The binder, an antibody Fv, covered a largely helical surface of a DUF2795 domain-containing protein from Robbsia. Acidic and basic side chains lay there beside a small hydrophobic patch and adjoining loops.

Target sequence: MATGFHADGQGKPDSMSANLQAALATVSFPANKDRVMDAARESGVSNDVLIALDGLPETDYADADALLHALG

Starting design: VH: EVQLVESGGGLIQPGGSLRLSCVVSGFTFSLYAMSWIRQAPGKGLEWVSVIYLLGGTKYADSVKGRFTISRDSSQNTLYLQMNSLRAEDTAVYYCARGGSRRAAWGQGTLVTVSS VL: DIQMTQSPSPLSASVGDRVTITCQASQDINTALNWYQQKPGKAPKLLIHDASKLQAGVPSRFSGSGSGTDFTFTISSLQPEDIATYYCQQNRNYPRTFGGGTKVEIK

Backbone model:
């Protein structure tokens, strides 16, 4: 179970992690952050998650793990 | 209904200043990166600047140091402060919401820099 | 900076023709490519995002394909209301850059 590690310190870890994971499951990788952010909005992630995604480098992410690693 | 409405364009002499505004509605302004794009009369499209959710910015080299993008989420308004204007800055300036699928543009405001 | 080279420009065709516009990126942009339609005096309108994904409400005669550096935009049967200038735009890096545009005219 990977919940909580990606959204630590802000809001509900399980809810934020579950919504982000659901969003990433809908993305066809490789993807840039704009496409990921579109999916995240559709999945109802918190504002803090959107802010974190917006702060990511402007590059392609090969898969969900690469994106999550970049979030830290 | 997503709407972006630019204003503040006009005729200005070289070296002058203008501030453009873009009032938005139909979406949560604070949760989108916002951009300015311009189009010189009869020419193509040129990206000018972007502002991210927390206020980070990027600029095209042609405007860096002269233009400042800013946002005021309490008024749902994006700004472009344009200083030291030059003839080559003459263009229709468009306000745009960032995103892949969610990109959206206003109808533009004309800036003419001429003696 | 990523340069976008668009062709042909201009393009003349008859109503009912298949119209094909190409766009080349100077480096790999994956599928981060948008297609815009701009009619005289109007703002650009996004038709296709992510190289091939049609925006809601856009007629099915419009399509896009490609990945990497070579992209194609197609109107399967040109209609009078499709007279416009079409732009590709890469969405991978800043500065965002546009092709030079293809003005589509009726013969």
């Amino acid at each position: 179970m990977a919940t909580g590690f990606h959204a630590d310190g802000q809001g509900k870890p399980d809810s934020m992690s579950a919504n982000l994971q659901a969003a990433l499951a809908t993305v066809s990788f490789p993807a840039n952050k704009d496409r990921v952010m579109d999916a995240a909005r559709e999945s109802g992630v918190s504002n803090d998650v959107l802010i974190a995604l917006d702060g990511l480098p402007e590059t392609d992410y090969a898969d969900a793990d690469a994106l999550l690693h970049a979030l830290g | 209904e997503v709407q972006l409405v630019e204003s503040g364009g006009g005729l200005i002499q070289p070296g002058g200043s203008l501030r453009l505004s873009c009032v938005v509605s139909g979406f949560t302004f604070s949760l989108y990166a916002m951009s300015w794009i311009r189009q010189a009369p009869g020419k193509g499209l040129e990206w000018v600047s972007v502002i991210y959710l927390l206020g980070g910015t990027k600029y095209a080299d042609s405007v860096k140091g002269r233009f400042t993008i800013s946002r005021d989420s309490s008024q749902n308004t994006l700004y472009l402060q344009m200083n030291s204007l030059r003839a080559e800055d003459t263009a229709v300036y468009y306000c745009a919401r960032g995103g892949s699928r969610r990109a959206a543009w206003g109808q533009g405001t004309l800036v003419t820099v001429s003696s | 900076d990523i340069q976008m080279t668009q062709s042909p420009s201009p393009l003349s065709a008859s109503v009912g023709d298949r119209v094909t516009i190409t766009c080349q990126a100077s480096q790999d942009i994956n599928t981060a490519l948008n297609w815009y339609q701009q009619k005289p005096g109007k703002a650009p309108k996004l038709l296709i995002h992510d190289a091939s994904k049609l925006q809601a409400g856009v007629p099915s005669r419009f399509s896009g394909s490609g990945s990497g550096t070579d992209f194609t935009f197609t109107i399967s049967s040109l209609q009078p209301e499709d007279i416009a200038t079409y732009y590709c735009q890469q969405n991978r890096n800043y500065p965002r850059t546009f092709g030079g545009g293809t003005k589509v005219e009726i013969k």

All structures and outcomes described here were computed, and none was tested experimentally. Binder residues are prefixed HC (heavy chain) or LC (light chain), and unprefixed residues belong to the target. Numbering is sequential along each chain. Each trial was compared with the parent, the best design up to that point.

## Trial 1

With HC Arg102Ser + LC Tyr94Asp, predicted affinity was raised relative to the starting design. HC Arg102, in CDR-H3, had formed a salt bridge with Glu42 but also lain against the like-charged Arg41, while LC Tyr94, in CDR-L3, had rested on Glu58. Neither replacement made a persistent contact, although HC Tyr52 gained a hydrogen bond to Asp34. Relief of repulsion may have contributed, but the substitutions were not tested separately. Both were carried forward.

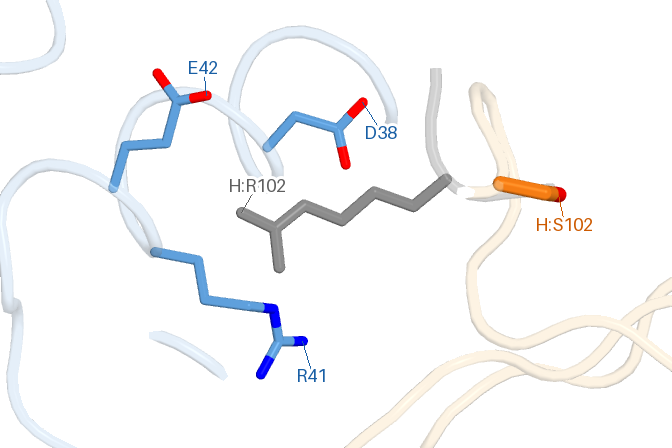
HC Arg102Ser near Asp38, Arg41 and Glu42, with the old side chain gray, the new one orange and target residues blue. The close-ups each come from a single predicted structure, whose polar contacts are dashed; the text follows the consensus of the predictions, so the two can differ.

## Trial 2

For HC Leu53Glu + HC Leu54Ile, the predicted outcome was a large loss of affinity. HC Leu53, in CDR-H2, had packed against Met37, Leu50, Ile51 and Asp54; glutamate exchanged these contacts for a salt bridge with Arg41. HC Ile54 preserved packing against Ile51 and Asp54, but both positions lost backbone hydrogen bonds to Asp54. The new ion pair probably could not compensate for uncovering the hydrophobic patch. The parent was retained.

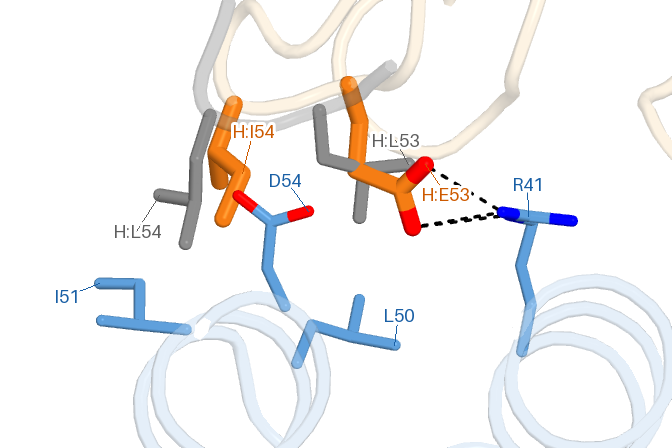
HC Leu53Glu + HC Leu54Ile near Arg41, Leu50, Ile51 and Asp54, with the parent superimposed on the new pose.

## Trial 3

Following HC Tyr32Leu + HC Leu54Tyr, predicted binding was greatly reduced. In the parent, HC Tyr32 of CDR-H1 lay against Arg41, and HC Leu54 against Ile51 and Asp54. The variant could not be placed reliably on the target, so its contacts and the cause of the loss remained uncertain. It was discarded.

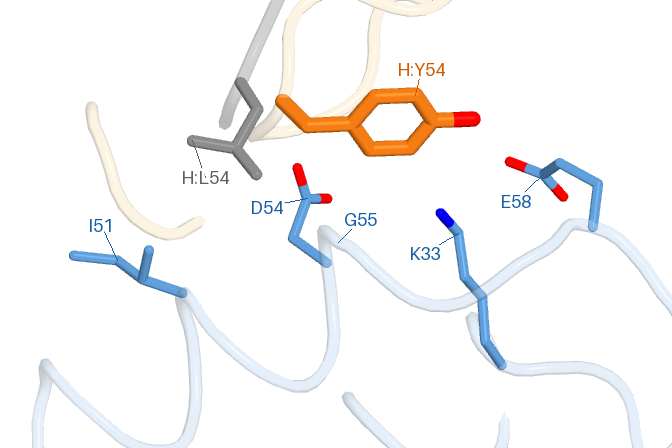
HC Leu54Tyr, overlaid on the parent's pose, near Lys33, Ile51, Asp54 and Glu58.

## Trial 4

With HC Lys58Tyr + LC Arg92Leu, modelled affinity fell far below that of the parent. Salt bridges from HC Lys58 to Glu58 and from LC Arg92 to Asp60 both disappeared. The tyrosine found no lasting contact, and the leucine kept only a backbone hydrogen bond to Asn32. Removing positive charges from beside this acidic loop, without new packing in return, plausibly explained the loss. The parent was kept.

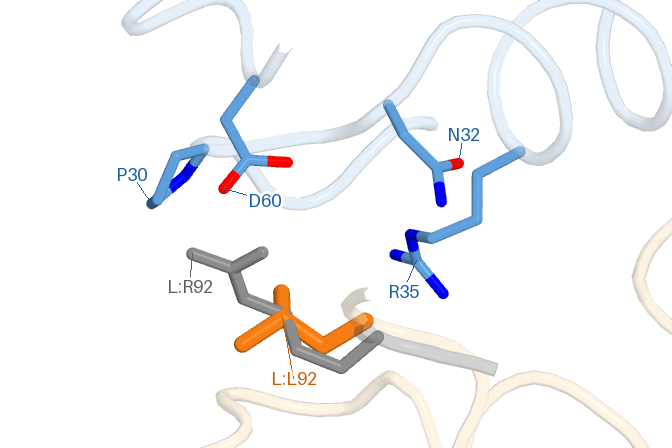
LC Arg92Leu near Pro30, Asn32, Arg35 and Asp60.

## Trial 5

For HC Gly98Val + LC Arg92Leu, the prediction was a gain of affinity. Valine in CDR-H3 grazed Asp34 and Arg41, where glycine had made no stable contact. LC Leu92 gave up the bonds to Asn32 and Asp60 and lay against Thr59. The pose shifted, bringing HC Leu31 onto Leu50, HC Tyr52 onto Asp54 and HC Ser100 onto Arg35. Because LC Arg92Leu had also accompanied a large loss, the gain may have depended on valine reseating the binder or on keeping HC Lys58. This variant became the parent.

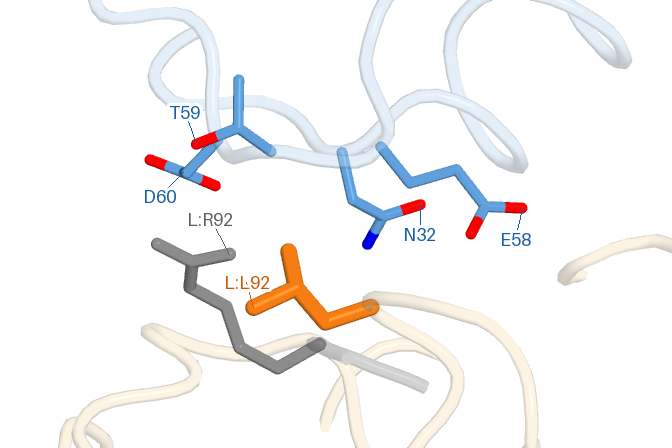
LC Arg92Leu near Asn32, Glu58, Thr59 and Asp60, with the earlier binder superimposed on the new pose.

## Trial 6

Following LC Ala32Ile + LC Asp94Tyr, predicted binding was enhanced. Isoleucine in CDR-L1 contacted Asn32, as alanine had. LC Asp94 had come to lie against the like-charged Glu58, and restoring tyrosine kept that packing without the repulsion. HC Tyr52 gained a hydrogen bond to Glu58 and HC Leu53 reached Met37, while HC Lys58 lost its salt bridge. A neutral neighbor probably suited Glu58 better, although the larger isoleucine could also have helped. Both substitutions were carried forward.

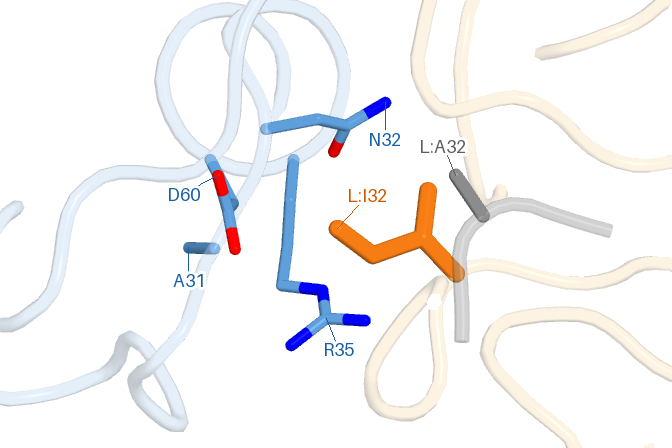
LC Ala32Ile near Ala31, Asn32, Arg35 and Asp60.

## Trial 7

With HC Tyr52Thr + HC Val98Pro, computed affinity was lowered. HC Tyr52 had spanned Asp54 and Glu58, hydrogen bonding to the latter, whereas threonine scarcely reached Asp54. Proline, like valine, made only marginal contact. Loss of the aromatic ring and its reach seemed the likelier cause, though proline may also have constrained CDR-H3. Neither was kept.

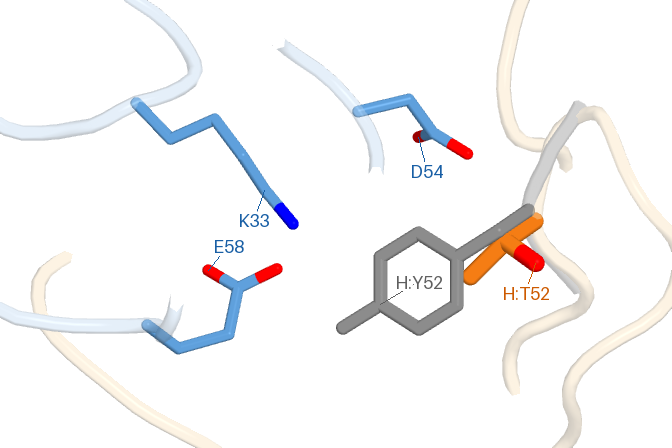
HC Tyr52Thr near Lys33, Asp54 and Glu58.

## Trial 8

For HC Tyr32Phe + LC Leu92Met, essentially no change in affinity was predicted. Phenylalanine lay against Arg41 as tyrosine had, suggesting that the hydroxyl was dispensable. Methionine kept the leucine's contact with Asp60 but not that with Thr59. The parent was retained.

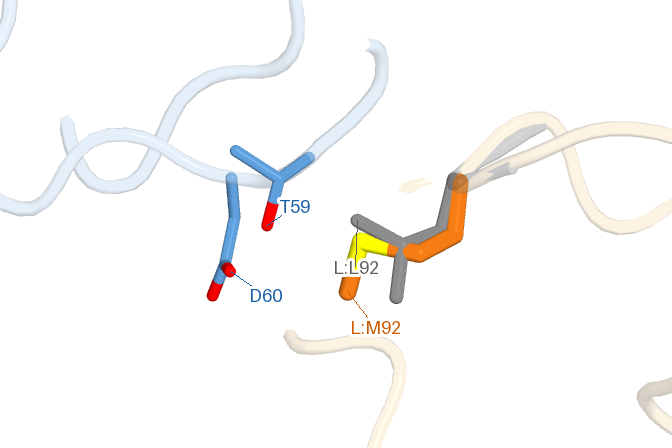
LC Leu92Met beside Thr59 and Asp60.

## Trial 9

Following HC Leu54Pro + LC Tyr94Leu, modelled binding was about the same. Proline maintained contact with Ile51 and added Asp54, and leucine took over the packing against Glu58. Gains elsewhere, including a hydrogen bond from HC Ser102 to Arg41, may have balanced losses such as the contact of HC Leu53 with Met37. Neither substitution was adopted.

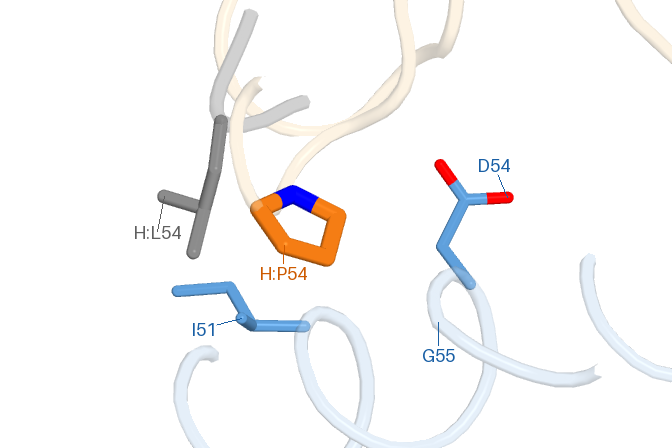
HC Leu54Pro near Ile51, Asp54 and Gly55.

## Trial 10

With HC Leu54Ile + LC Tyr94Leu, predicted affinity was neither appreciably raised nor lowered. The new side chains preserved the contacts with Ile51 and Glu58, respectively. This tolerance of HC Ile54 pointed to HC Leu53Glu as the main liability in trial 2, although the background had since changed. The parent stood.

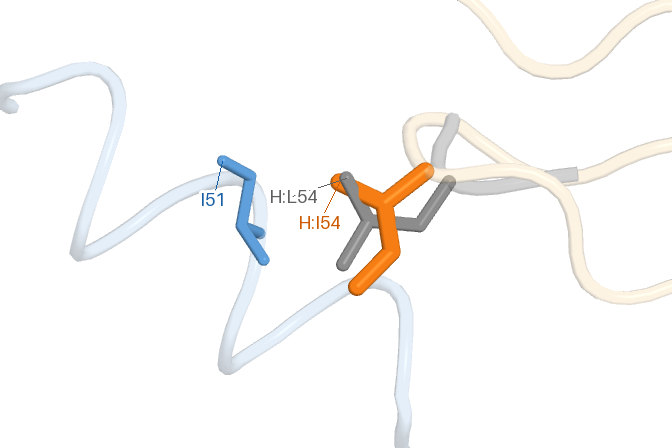
HC Leu54Ile beside Ile51.

## Trial 11

For HC Leu54Tyr + HC Gly99Arg, the predicted outcome was a large loss of affinity. HC Gly99 had only brushed Asp34 and Asp38; arginine formed salt bridges with Asp38 and Glu42 but approached the like-charged Arg41. HC Ser102 lost the hydrogen bonds it made to Asp38 in the parent. HC Tyr54 engaged Asp54 instead of Ile51, which also lost contact with HC Leu53. Either bulky residue could have displaced useful neighbors, and tyrosine at this position had also accompanied the loss in trial 3. Both were discarded.

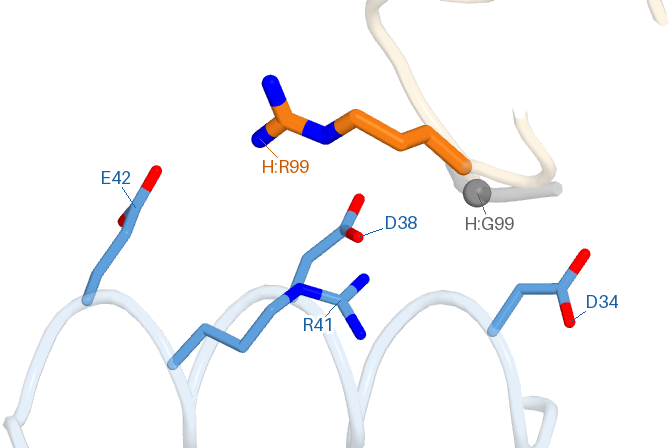
HC Gly99Arg near Asp34, Asp38, Arg41 and Glu42.

## Trial 12

Following HC Leu54Val + HC Arg101Tyr, computed binding was essentially unaltered. Valine still contacted Ile51. Tyrosine kept the backbone hydrogen bond to Asp38, replaced the Glu42 salt bridge with a hydrogen bond, and packed against Arg35, Asp38 and Glu42. The added surface may have offset the lost charge pairing. The parent was kept.

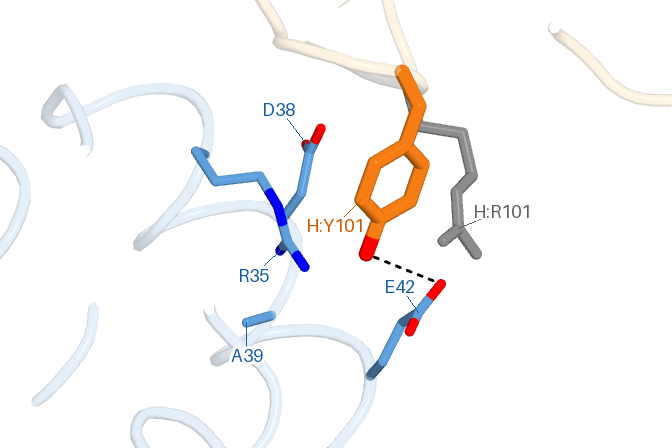
HC Arg101Tyr near Arg35, Asp38, Ala39 and Glu42.

## Trial 13

With HC Leu54Val + LC Asn30His, expected affinity stayed level with that of the parent. Valine again covered Ile51. Histidine reproduced the asparagine's contact with Pro30 and hydrogen bond to Asp60, and its extra packing against Asp60 brought no evident benefit. Neither was adopted.

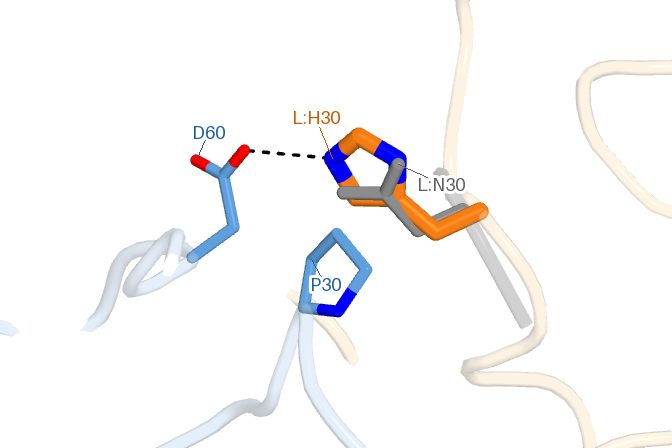
LC Asn30His beside Pro30 and Asp60.

## Trial 14

For HC Tyr52Leu + HC Val98Leu, a large loss of affinity was predicted. HC Leu52 lost the tyrosine's hold on Glu58 and only grazed Asp54. HC Leu98 lacked even the valine's marginal contacts, and LC Asn91 lost its hydrogen bond to Asp34. As in trial 7, the result suggested a need for HC Tyr52, but both trials also replaced HC Val98. The parent was retained.

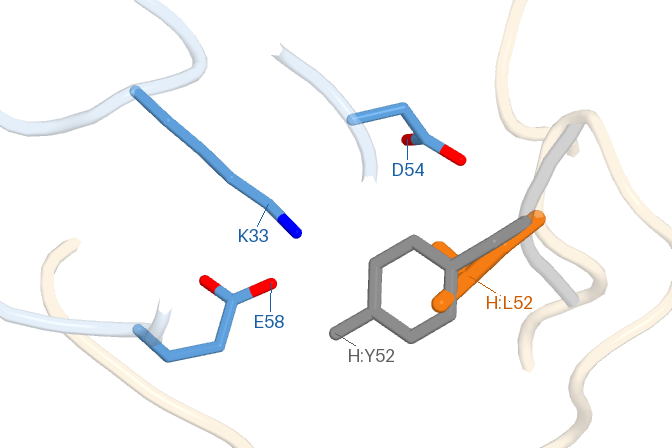
HC Tyr52Leu near Lys33, Asp54 and Glu58.

## Trial 15

Following HC Gly99Glu + HC Ser100Asn, predicted binding was reduced. Glutamate placed a negative charge beside Asp38, where glycine had made little contact. Asparagine preserved the serine's contacts and added a hydrogen bond to Asn32. HC Arg101 gained a salt bridge with Asp38, but HC Ser102 lost its backbone bond there, and HC Leu53 withdrew from Met37 and Leu50. Since side chains of either charge at HC position 99 accompanied losses, crowding was a plausible shared cause. The variant was discarded.

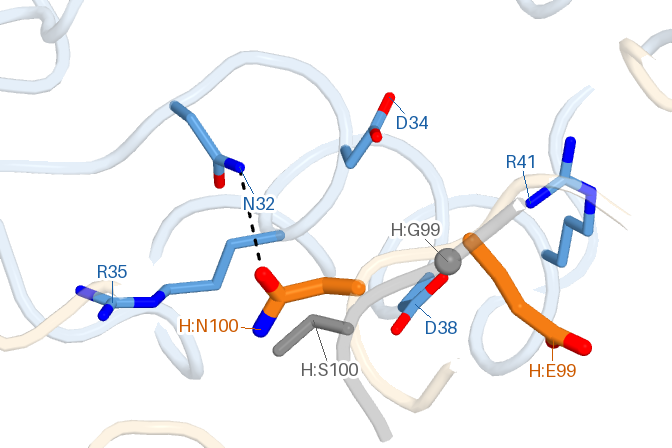
HC Gly99Glu + HC Ser100Asn near Asn32, Asp34, Arg35, Asp38 and Arg41.

## Trial 16

With LC Ile32Ala + LC Arg96Ile, modelled affinity was lowered. Alanine still contacted Asn32, but LC Ile96 made no stable contact where arginine had formed salt bridges with Asp34 and Glu58. Losing these bridges probably mattered, although the return to alanine could have contributed. The parent was kept.

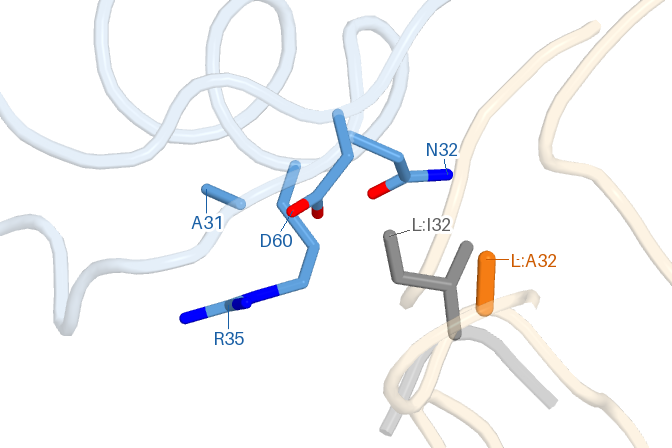
LC Ile32Ala near Ala31, Asn32, Arg35 and Asp60.

## Final design and target preferences

The best design was that of trial 6, with predicted binding far stronger than at the start. It carried HC Gly98Val + HC Arg102Ser + LC Ala32Ile + LC Arg92Leu, LC Tyr94 having been restored, and its interface was modelled with confidence.

Final design: VH: EVQLVESGGGLIQPGGSLRLSCVVSGFTFSLYAMSWIRQAPGKGLEWVSVIYLLGGTKYADSVKGRFTISRDSSQNTLYLQMNSLRAEDTAVYYCARVGSRSAAWGQGTLVTVSS VL: DIQMTQSPSPLSASVGDRVTITCQASQDINTILNWYQQKPGKAPKLLIHDASKLQAGVPSRFSGSGSGTDFTFTISSLQPEDIATYYCQQNLNYPRTFGGGTKVEIK

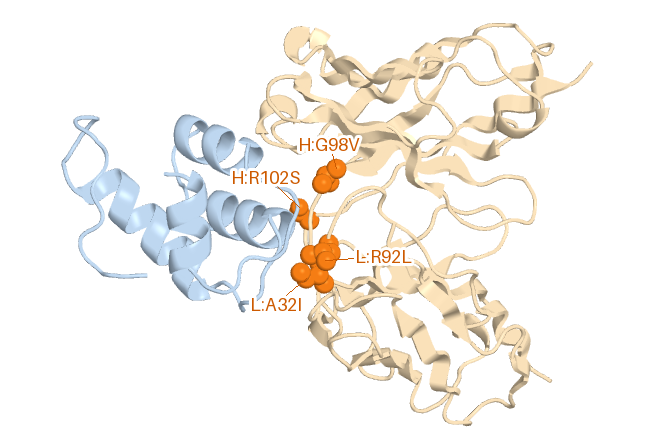
The final complex, with the target pale blue, the binder pale orange and side chains differing from the start as orange spheres.

The predictions favored hydrophobic HC Leu53 over Met37, Leu50 and Ile51, aromatic HC Tyr52 across Asp54 and Glu58, and cationic LC Arg96 between Asp34 and Glu58. In CDR-H3 they favored compact HC Val98, HC Gly99 and HC Ser102, with the loop backbone hydrogen bonding to Asp38. LC Ile32 and LC Leu92 supplied packing against the target's loops, and LC Asp50, never varied, paired with Arg35. Because substitutions came in pairs, these individual preferences remained inferences.

Other positions were more permissive. HC position 54 accepted leucine, isoleucine, valine or proline, HC position 32 tyrosine or phenylalanine, HC position 101 arginine or tyrosine, and LC position 94 tyrosine or leucine. The predictions disfavored glutamate at HC position 53, tyrosine at HC position 54, large charged residues at HC position 99, and like charges beside Asp38, Arg41 or Glu58. New salt bridges did not rescue variants that lost packing on the hydrophobic patch.